Scientist: The target is a carrier domain-containing protein from Pseudomonadota, possibly just one domain of it. Our nanobody covers a surface of helices and loops where greasy side chains lie among acidic ones.

The target sequence is: MRDEIIEIIRVASKPRKPDLSDENKSLFDVGLDSLDYASTIMELEEKYNLQIVEEDMDKLVSLKDMVSFVEARVAKS

The starting nanobody is: EVQLVESGGGVVQPGGSLRLSCVASRIDVSRSMMAWYRQTPGNQRDWLATIFASGRTFYADSVKGRFTVSRDNAKNTVYLQMNSLRPEDTALYYCRDASHNYWGQGTLVTVSS

Backbone model:
Amino acid sequence: MRDEIIEIIRVASKPRKPDLSDENKSLFDVGLDSLDYASTIMELEEKYNLQIVEEDMDKLVSLKDMVSFVEARVAKS
Amino acid sequence: EVQLVESGGGVVQPGGSLRLSCVASRIDVSRSMMAWYRQTPGNQRDWLATIFASGRTFYADSVKGRFTVSRDNAKNTVYLQMNSLRPEDTALYYCRDASHNYWGQGTLVTVSS
């Protein structure tokens, strides 16, 4: 799951190669822009069959945030 | 349909300040992730700043400490306050939302020494 989410972020941020070694760092601080971030959210929704509302987004800005959110949602289904 | 109209551009001297406005229609900026970009001829659009629905903000390193994104929900408007302007800030400036796949005409900022 973590590696799958890393790949989603890397694809959304091409041609940039963000440094995701610090999972607590904001994706904006490793070089994603708002469109890259929005693409990441859309890919998470599609891959994991989730609904991510605007009220959740400001809590989903790091790799760790995204992994924790997806794990919690998949575990409950 | 969603429309975003940028305004407030103009000619300023280096070290000057300018506030850009983005008036939205058919989208609620208080519930949207909004962003500012700029573009010079022959180059890609550069991301500058994002404001989340919650009001949390993020900035590109090139403008951090000089530019501030904000909004007025009653006017459905997003602002970009630009301080300590430099000639390299000369560009066409755009606002955008994550759910909107359209670039408006933008507003031109010229910083002339």

Colleague: Numbering runs sequentially along each chain, without an antibody scheme. All structures and outcomes here are computed, and none is confirmed by experiment.

Scientist: Take Arg31→Asn/Met33→Leu/Thr50→Lys/Phe58→Tyr in the binder. In CDR1, Arg31 forms a salt bridge with target Glu55, and Met33 touches target Ser34 and Tyr37. In CDR2, Thr50 hydrogen-bonds to target Ser34, and Phe58 meets target Phe28 and Val61. What happens to binding?

Colleague: It is predicted to become far weaker, with no reliable pose. Losing the salt bridge or crowding a lysine into the interface could be responsible.

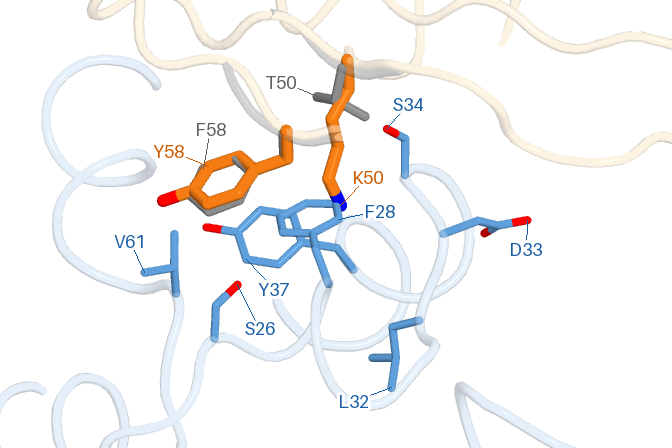
Phe58→Tyr and Thr50→Lys near target Phe28, Ser34 and Val61, with old side chains gray, new ones orange and target residues blue. Throughout, dashed lines are the polar contacts of just the one model drawn; the description keeps to bonds found in a majority of the models.

Scientist: Arg31→Ile/Phe52→Met replaces the partner of target Glu55 and a CDR2 ring lying against target Phe28, Tyr37, Met57, Asp58 and Val61. Does it attach better?

Colleague: No, far less well in the prediction, and its placement is uncertain. Isoleucine cannot form the salt bridge, though either change might matter.

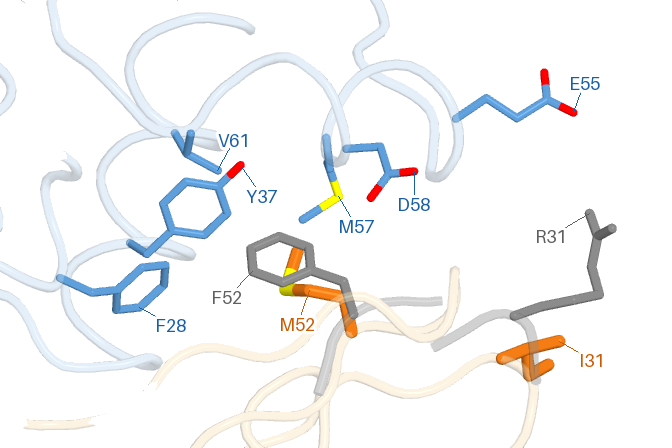
Phe52→Met and Arg31→Ile near target Phe28, Tyr37 and Glu55.

Scientist: In Ser54→Asp/Arg96→Asn, the CDR2 serine hydrogen-bonds to target Asp58, and the CDR3 arginine rests on target Leu35. Better, worse or the same?

Colleague: About the same, as modelled. Asp54 makes a backbone hydrogen bond to target Asp58 but brings like charges together, and Asn96 only grazes target Leu35. A new hydrogen bond from binder Ser99 to target Glu54 may compensate.

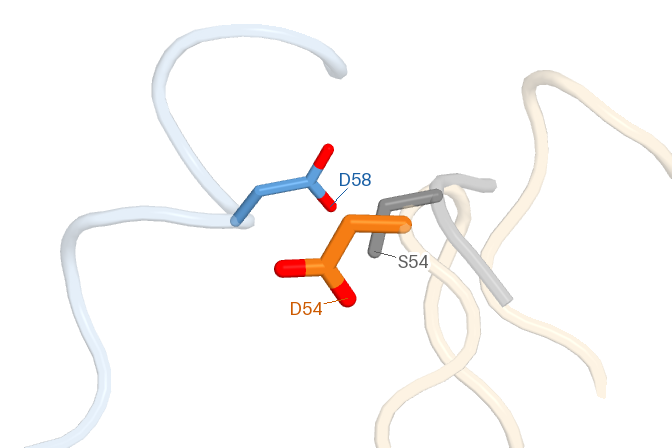
Ser54→Asp beside target Asp58.

Scientist: Met33→Ile/Phe58→Tyr alters the contacts with target Ser34 and Tyr37, and with target Phe28 and Val61. Is it worth synthesizing for tighter binding?

Colleague: No, it is expected to bind far worse, and no dependable pose emerges. Isoleucine's branching or tyrosine's hydroxyl may fit poorly.

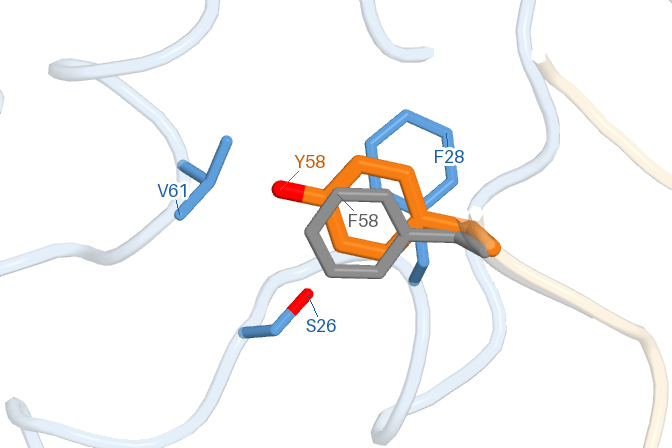
Phe58→Tyr near target Ser26, Phe28 and Val61.

Scientist: Ser54→Thr/Arg56→Lys swaps two CDR2 residues that hydrogen-bond to target Asp58, the arginine to its backbone. Does that sacrifice strength?

Colleague: Yes, a great deal of predicted strength. The changes look conservative, and without a trustworthy pose the loss is unexplained.

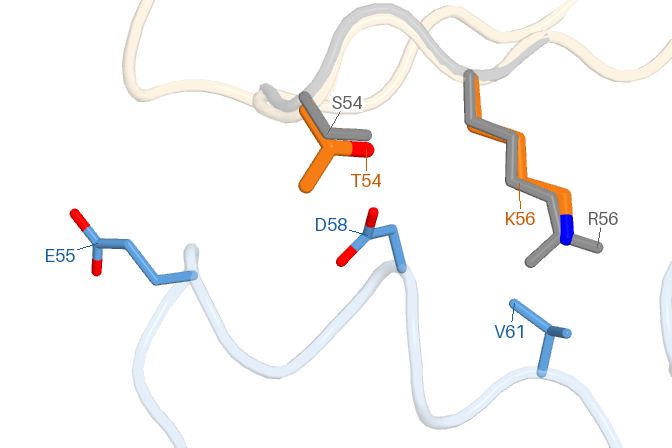
Arg56→Lys and Ser54→Thr around target Asp58.

Scientist: Phe52→Leu/Phe58→Tyr alters both rings that share target Phe28 and Val61. What is the consequence?

Colleague: Computed binding becomes much weaker, with no settled placement. The smaller leucine and more polar tyrosine may together disturb packing on this greasy patch.

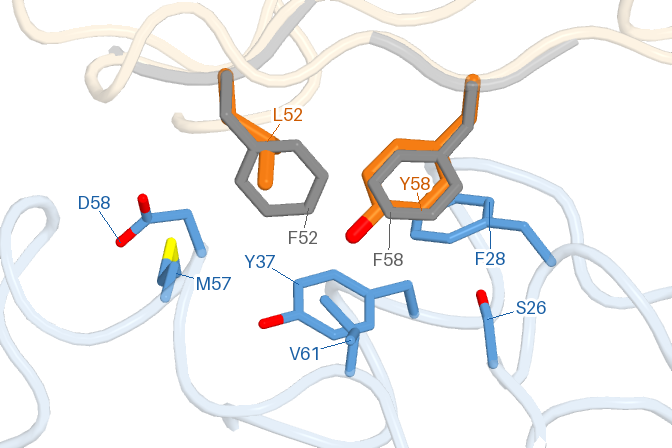
Phe52→Leu and Phe58→Tyr near target Phe28, Tyr37 and Val61.

Scientist: Phe52→Lys/Arg96→Val replaces the ring on that patch and the arginine on target Leu35. Does the binder hold on better?

Colleague: No, about as before in the prediction. Lys52 still lies along target Phe28 and Tyr37, and hydrogen-bonds to that tyrosine and the backbone of target Met57, perhaps offsetting lost packing. Val96 makes no lasting contact.

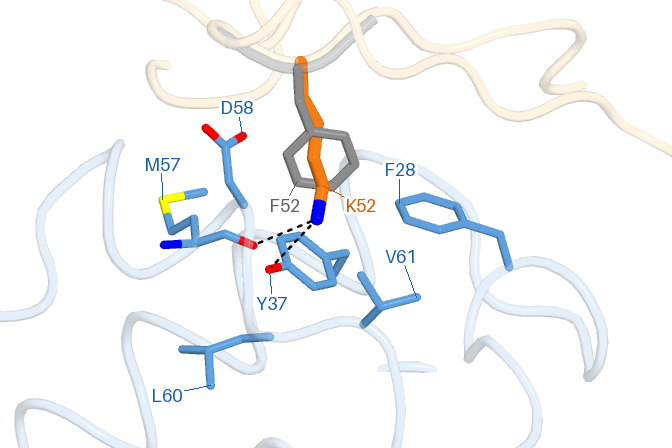
Phe52→Lys among target Phe28, Tyr37 and Met57.

Scientist: Arg31→Ile/Phe52→Ile/Ser54→Phe/Phe58→Tyr affects the salt bridge to target Glu55, both rings on target Phe28 and the hydrogen bond to target Asp58. How does it compare?

Colleague: Far worse, as predicted, with no credible pose and no single change to blame. The starting sequence remains the working design.

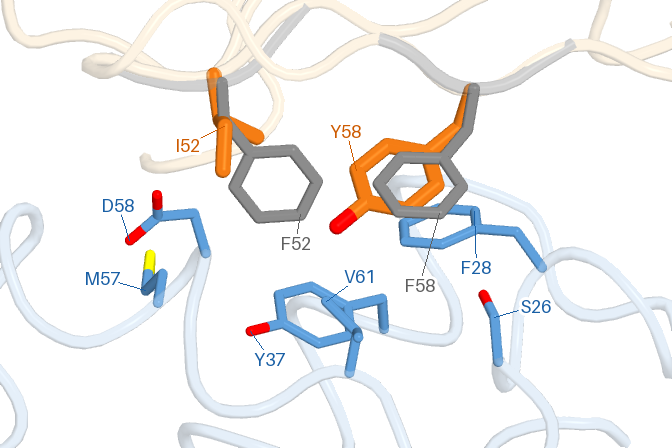
Phe52→Ile and Phe58→Tyr near target Phe28, Met57 and Val61.

Scientist: Consider Thr50→Val/Ala53→Val/Ser54→Leu/Ser99→Tyr. Thr50 and Ser54 hydrogen-bond to target Ser34 and Asp58 respectively, while Ala53 in CDR2 and Ser99 in CDR3 have no regular partner. Worth making?

Colleague: Yes, it is predicted to bind better and becomes the working design. Val50 touches target Phe28 and Ser34, and Val53 meets target Glu54 and Glu55. Leu54 rests on target Asp58, which hydrogen-bonds to the binder's backbone at 53 to 55. Tyr99 reaches target Ala38, Met42 and Met57. Covering more nonpolar surface probably helps, though the credit is shared.

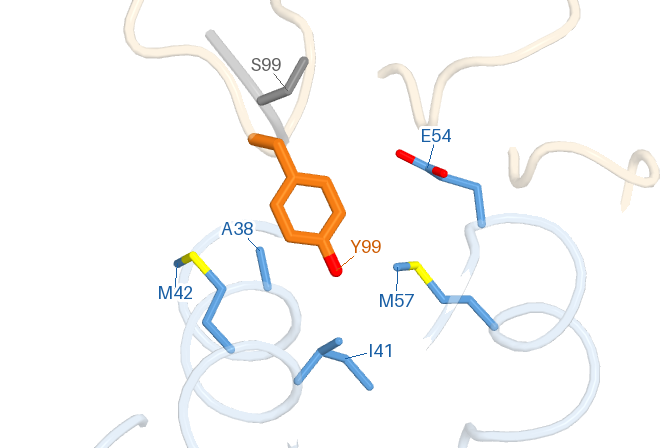
Ser99→Tyr against target Ala38, Met42 and Met57.

Scientist: Leu54→Phe/Arg96→Ser changes the residues resting on target Asp58 and Leu35 respectively. Does it cost strength?

Colleague: No, predicted strength improves greatly, so both changes carry forward. Phe54 keeps the backbone hydrogen bond and spans target Glu55 and Asp58. Ser96 loses touch with the target, while binder Met33 gains a backbone hydrogen bond to target Glu54. The broader ring may help, as may removing the bulky arginine.

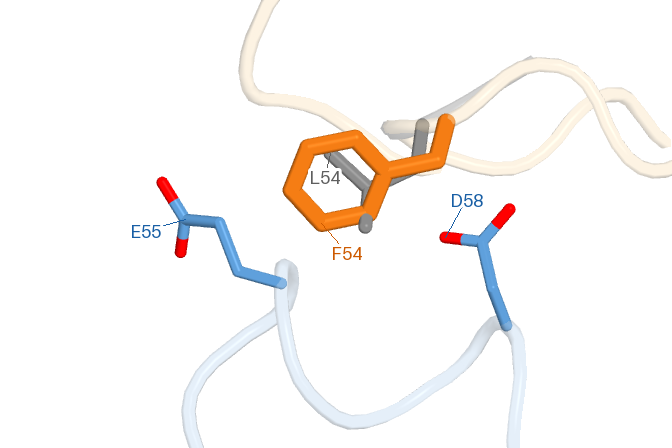
Leu54→Phe beside target Glu55 and Asp58.

Scientist: What does Arg31→Asn/Phe52→Tyr do? The arginine still pairs with target Glu55, and the ring sits among target Phe28, Tyr37, Met57, Asp58 and Val61.

Colleague: Modelled binding falls sharply, and the pose is unresolved. The missing charge is a plausible cause, though the added hydroxyl could contribute.

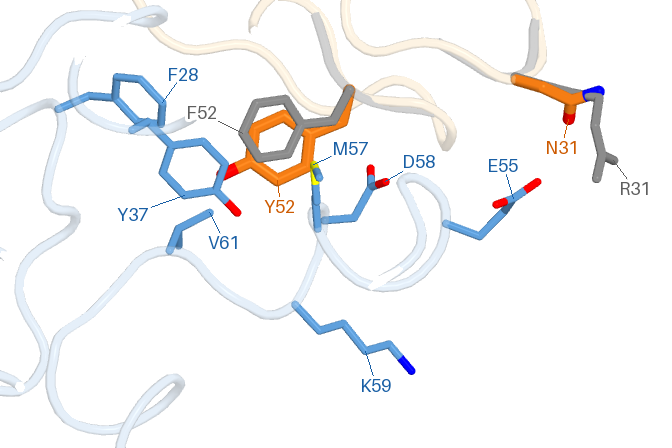
Phe52→Tyr and Arg31→Asn near target Phe28, Glu55 and Met57.

Scientist: Phe52→Met/Ala98→Thr changes that same ring and a CDR3 alanine now touching target Ser34 and Leu35. Does it attach more firmly?

Colleague: No, the prediction is about level, so the working design stays. Met52 keeps the ring's partners except target Val61, and Thr98 hydrogen-bonds to target Ser34. Methionine's acceptability here hints that Arg31→Ile drove the loss in their earlier pairing, although the background differs.

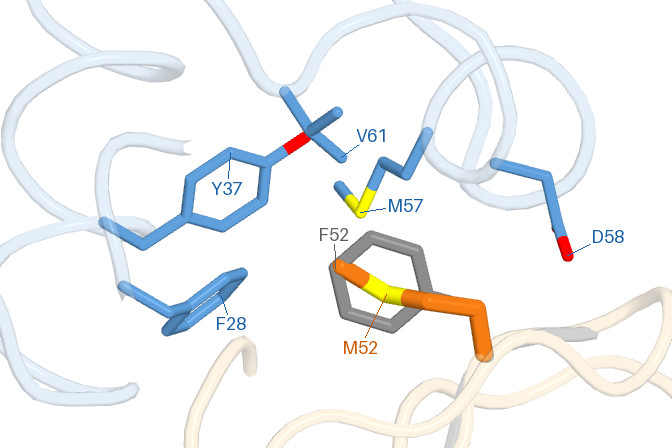
Phe52→Met among target Phe28, Tyr37, Met57 and Val61.

Scientist: Take Arg31→Tyr/Phe54→Tyr/Tyr99→Trp/Asn101→Ser. Arg31 pairs with target Glu55, and Phe54 covers target Glu55 and Asp58. Tyr99 now touches target Ala38, Ile41, Met42, Glu54 and Met57 and hydrogen-bonds to target Glu45. Asn101 in CDR3 has no steady partner. Where does this mutant stand?

Colleague: It is predicted to be far worse. Tyr31 only brushes the target, Tyr54 keeps the old contacts, and Ser101 stays unengaged. Trp99 shifts its hydrogen bond to target Glu54, and framework Tyr37 loses its bond to the backbone of target Leu35. The broken salt bridge is again a suspect.

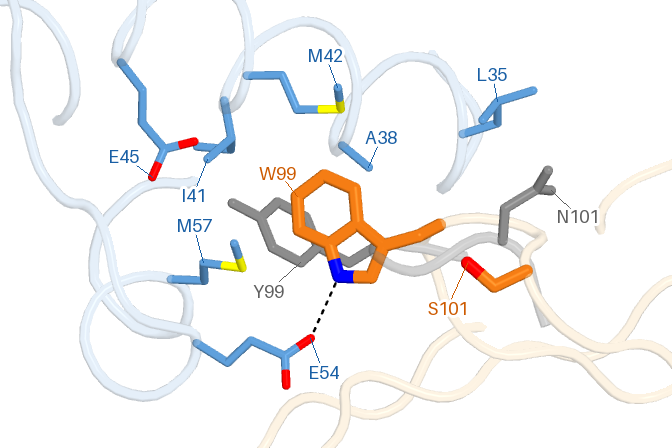
Tyr99→Trp and Asn101→Ser with target Ala38, Met42, Glu45 and Glu54.

Scientist: Phe52→Ile/Val53→Ala/Ala98→Tyr/Tyr99→Met alters the rings on either side of target Met57, the valine on target Glu54 and Glu55, and the alanine on target Ser34 and Leu35. Is it worth synthesizing?

Colleague: No, expected binding is far poorer, with no convincing pose. Tyrosine may be too large at 98, and the smaller residues at 52 and 53 may leave gaps.

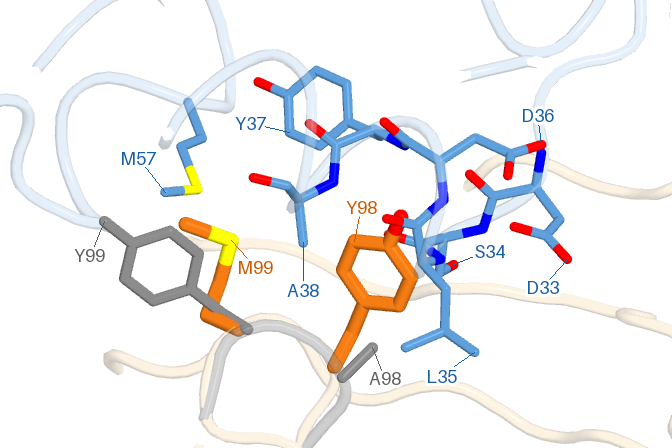
Tyr99→Met and Ala98→Tyr near target Ser34, Leu35 and Ala38.

Scientist: In Val50→Arg/Arg56→Pro, the valine touches target Phe28 and the arginine hydrogen-bonds to target Asp58. Is strength sacrificed?

Colleague: Yes, heavily in the prediction, and the placement is unclear. Arginine may be too bulky at 50, and proline lacks a backbone NH to donate a hydrogen bond.

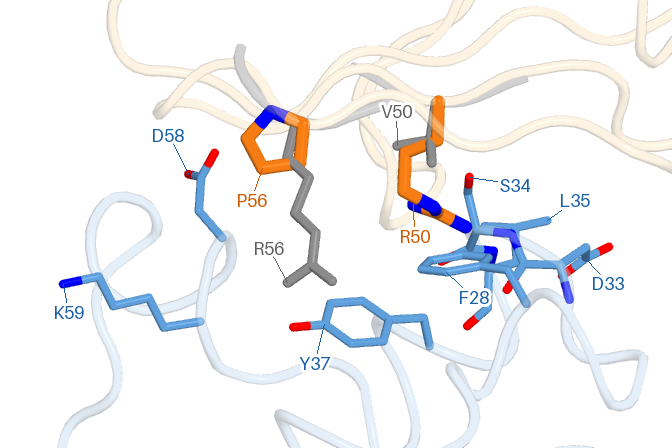
Arg56→Pro and Val50→Arg near target Phe28 and Asp58.

Scientist: Ser96→Ile/Tyr99→Met replaces a serine with no partner and the tyrosine that covers target Ala38, Ile41, Met42, Glu54 and Met57 and bonds to target Glu45. What follows for binding?

Colleague: It is predicted to become stronger, making this the working design. Ile96 reaches target Leu35, although binder Ala98 and Trp103 lose contact with it. Met99 gives up target Met42 and Glu45 but keeps the rest. Both greasy side chains plausibly suit these helical surfaces, but their effects cannot be separated.

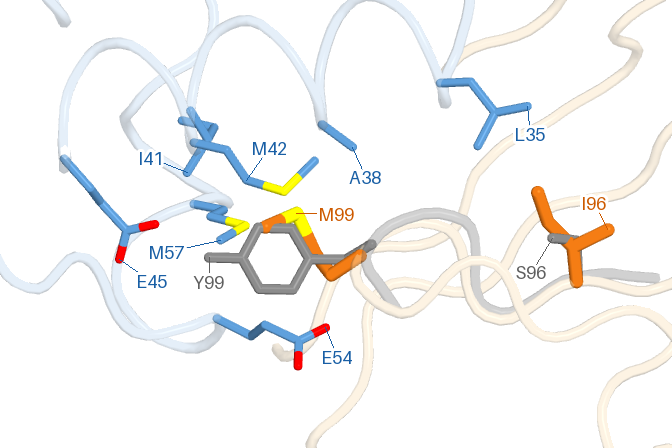
Tyr99→Met and Ser96→Ile near target Leu35, Ala38, Ile41 and Met57.

Scientist: Which design is best overall?

Colleague: That one, with a confidently modelled interface and far better predicted binding than the start. It carries Thr50→Val/Ala53→Val/Ser54→Phe/Arg96→Ile/Ser99→Met.

Its sequence is: EVQLVESGGGVVQPGGSLRLSCVASRIDVSRSMMAWYRQTPGNQRDWLAVIFVFGRTFYADSVKGRFTVSRDNAKNTVYLQMNSLRPEDTALYYCIDAMHNYWGQGTLVTVSS

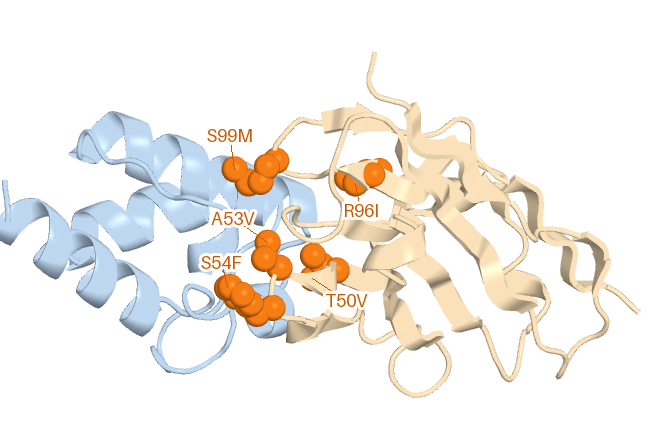
The final complex, with the target pale blue, the binder pale orange and side chains that differ from the start as orange spheres.

Scientist: So what does this target want from a binder?

Colleague: The predictions favor nonpolar packing bordered by polar anchors. Binder Val50, Phe52 and Phe58 gather around target Phe28, with methionine or lysine tolerated at 52 in particular pairings. Val53 and Phe54 cover the acidic edge, where the CDR2 backbone and Arg56 hydrogen-bond to target Asp58. CDR3 favors isoleucine at 96 for target Leu35, a small residue at 98, and methionine or tyrosine at 99 for target Ala38, Ile41 and Met57. Framework Tyr37 and Trp47 cover target Asp33 to Leu35, while salt bridges join binder Arg31 to target Glu55 and binder Lys64 to target Asp29.

The predictions argue against replacing binder Arg31, Met33 or Arg56, putting tyrosine at 58, or placing a long positive side chain at 50. Every such mutant fares far worse, though each carries other changes too, so these cautions remain inferences.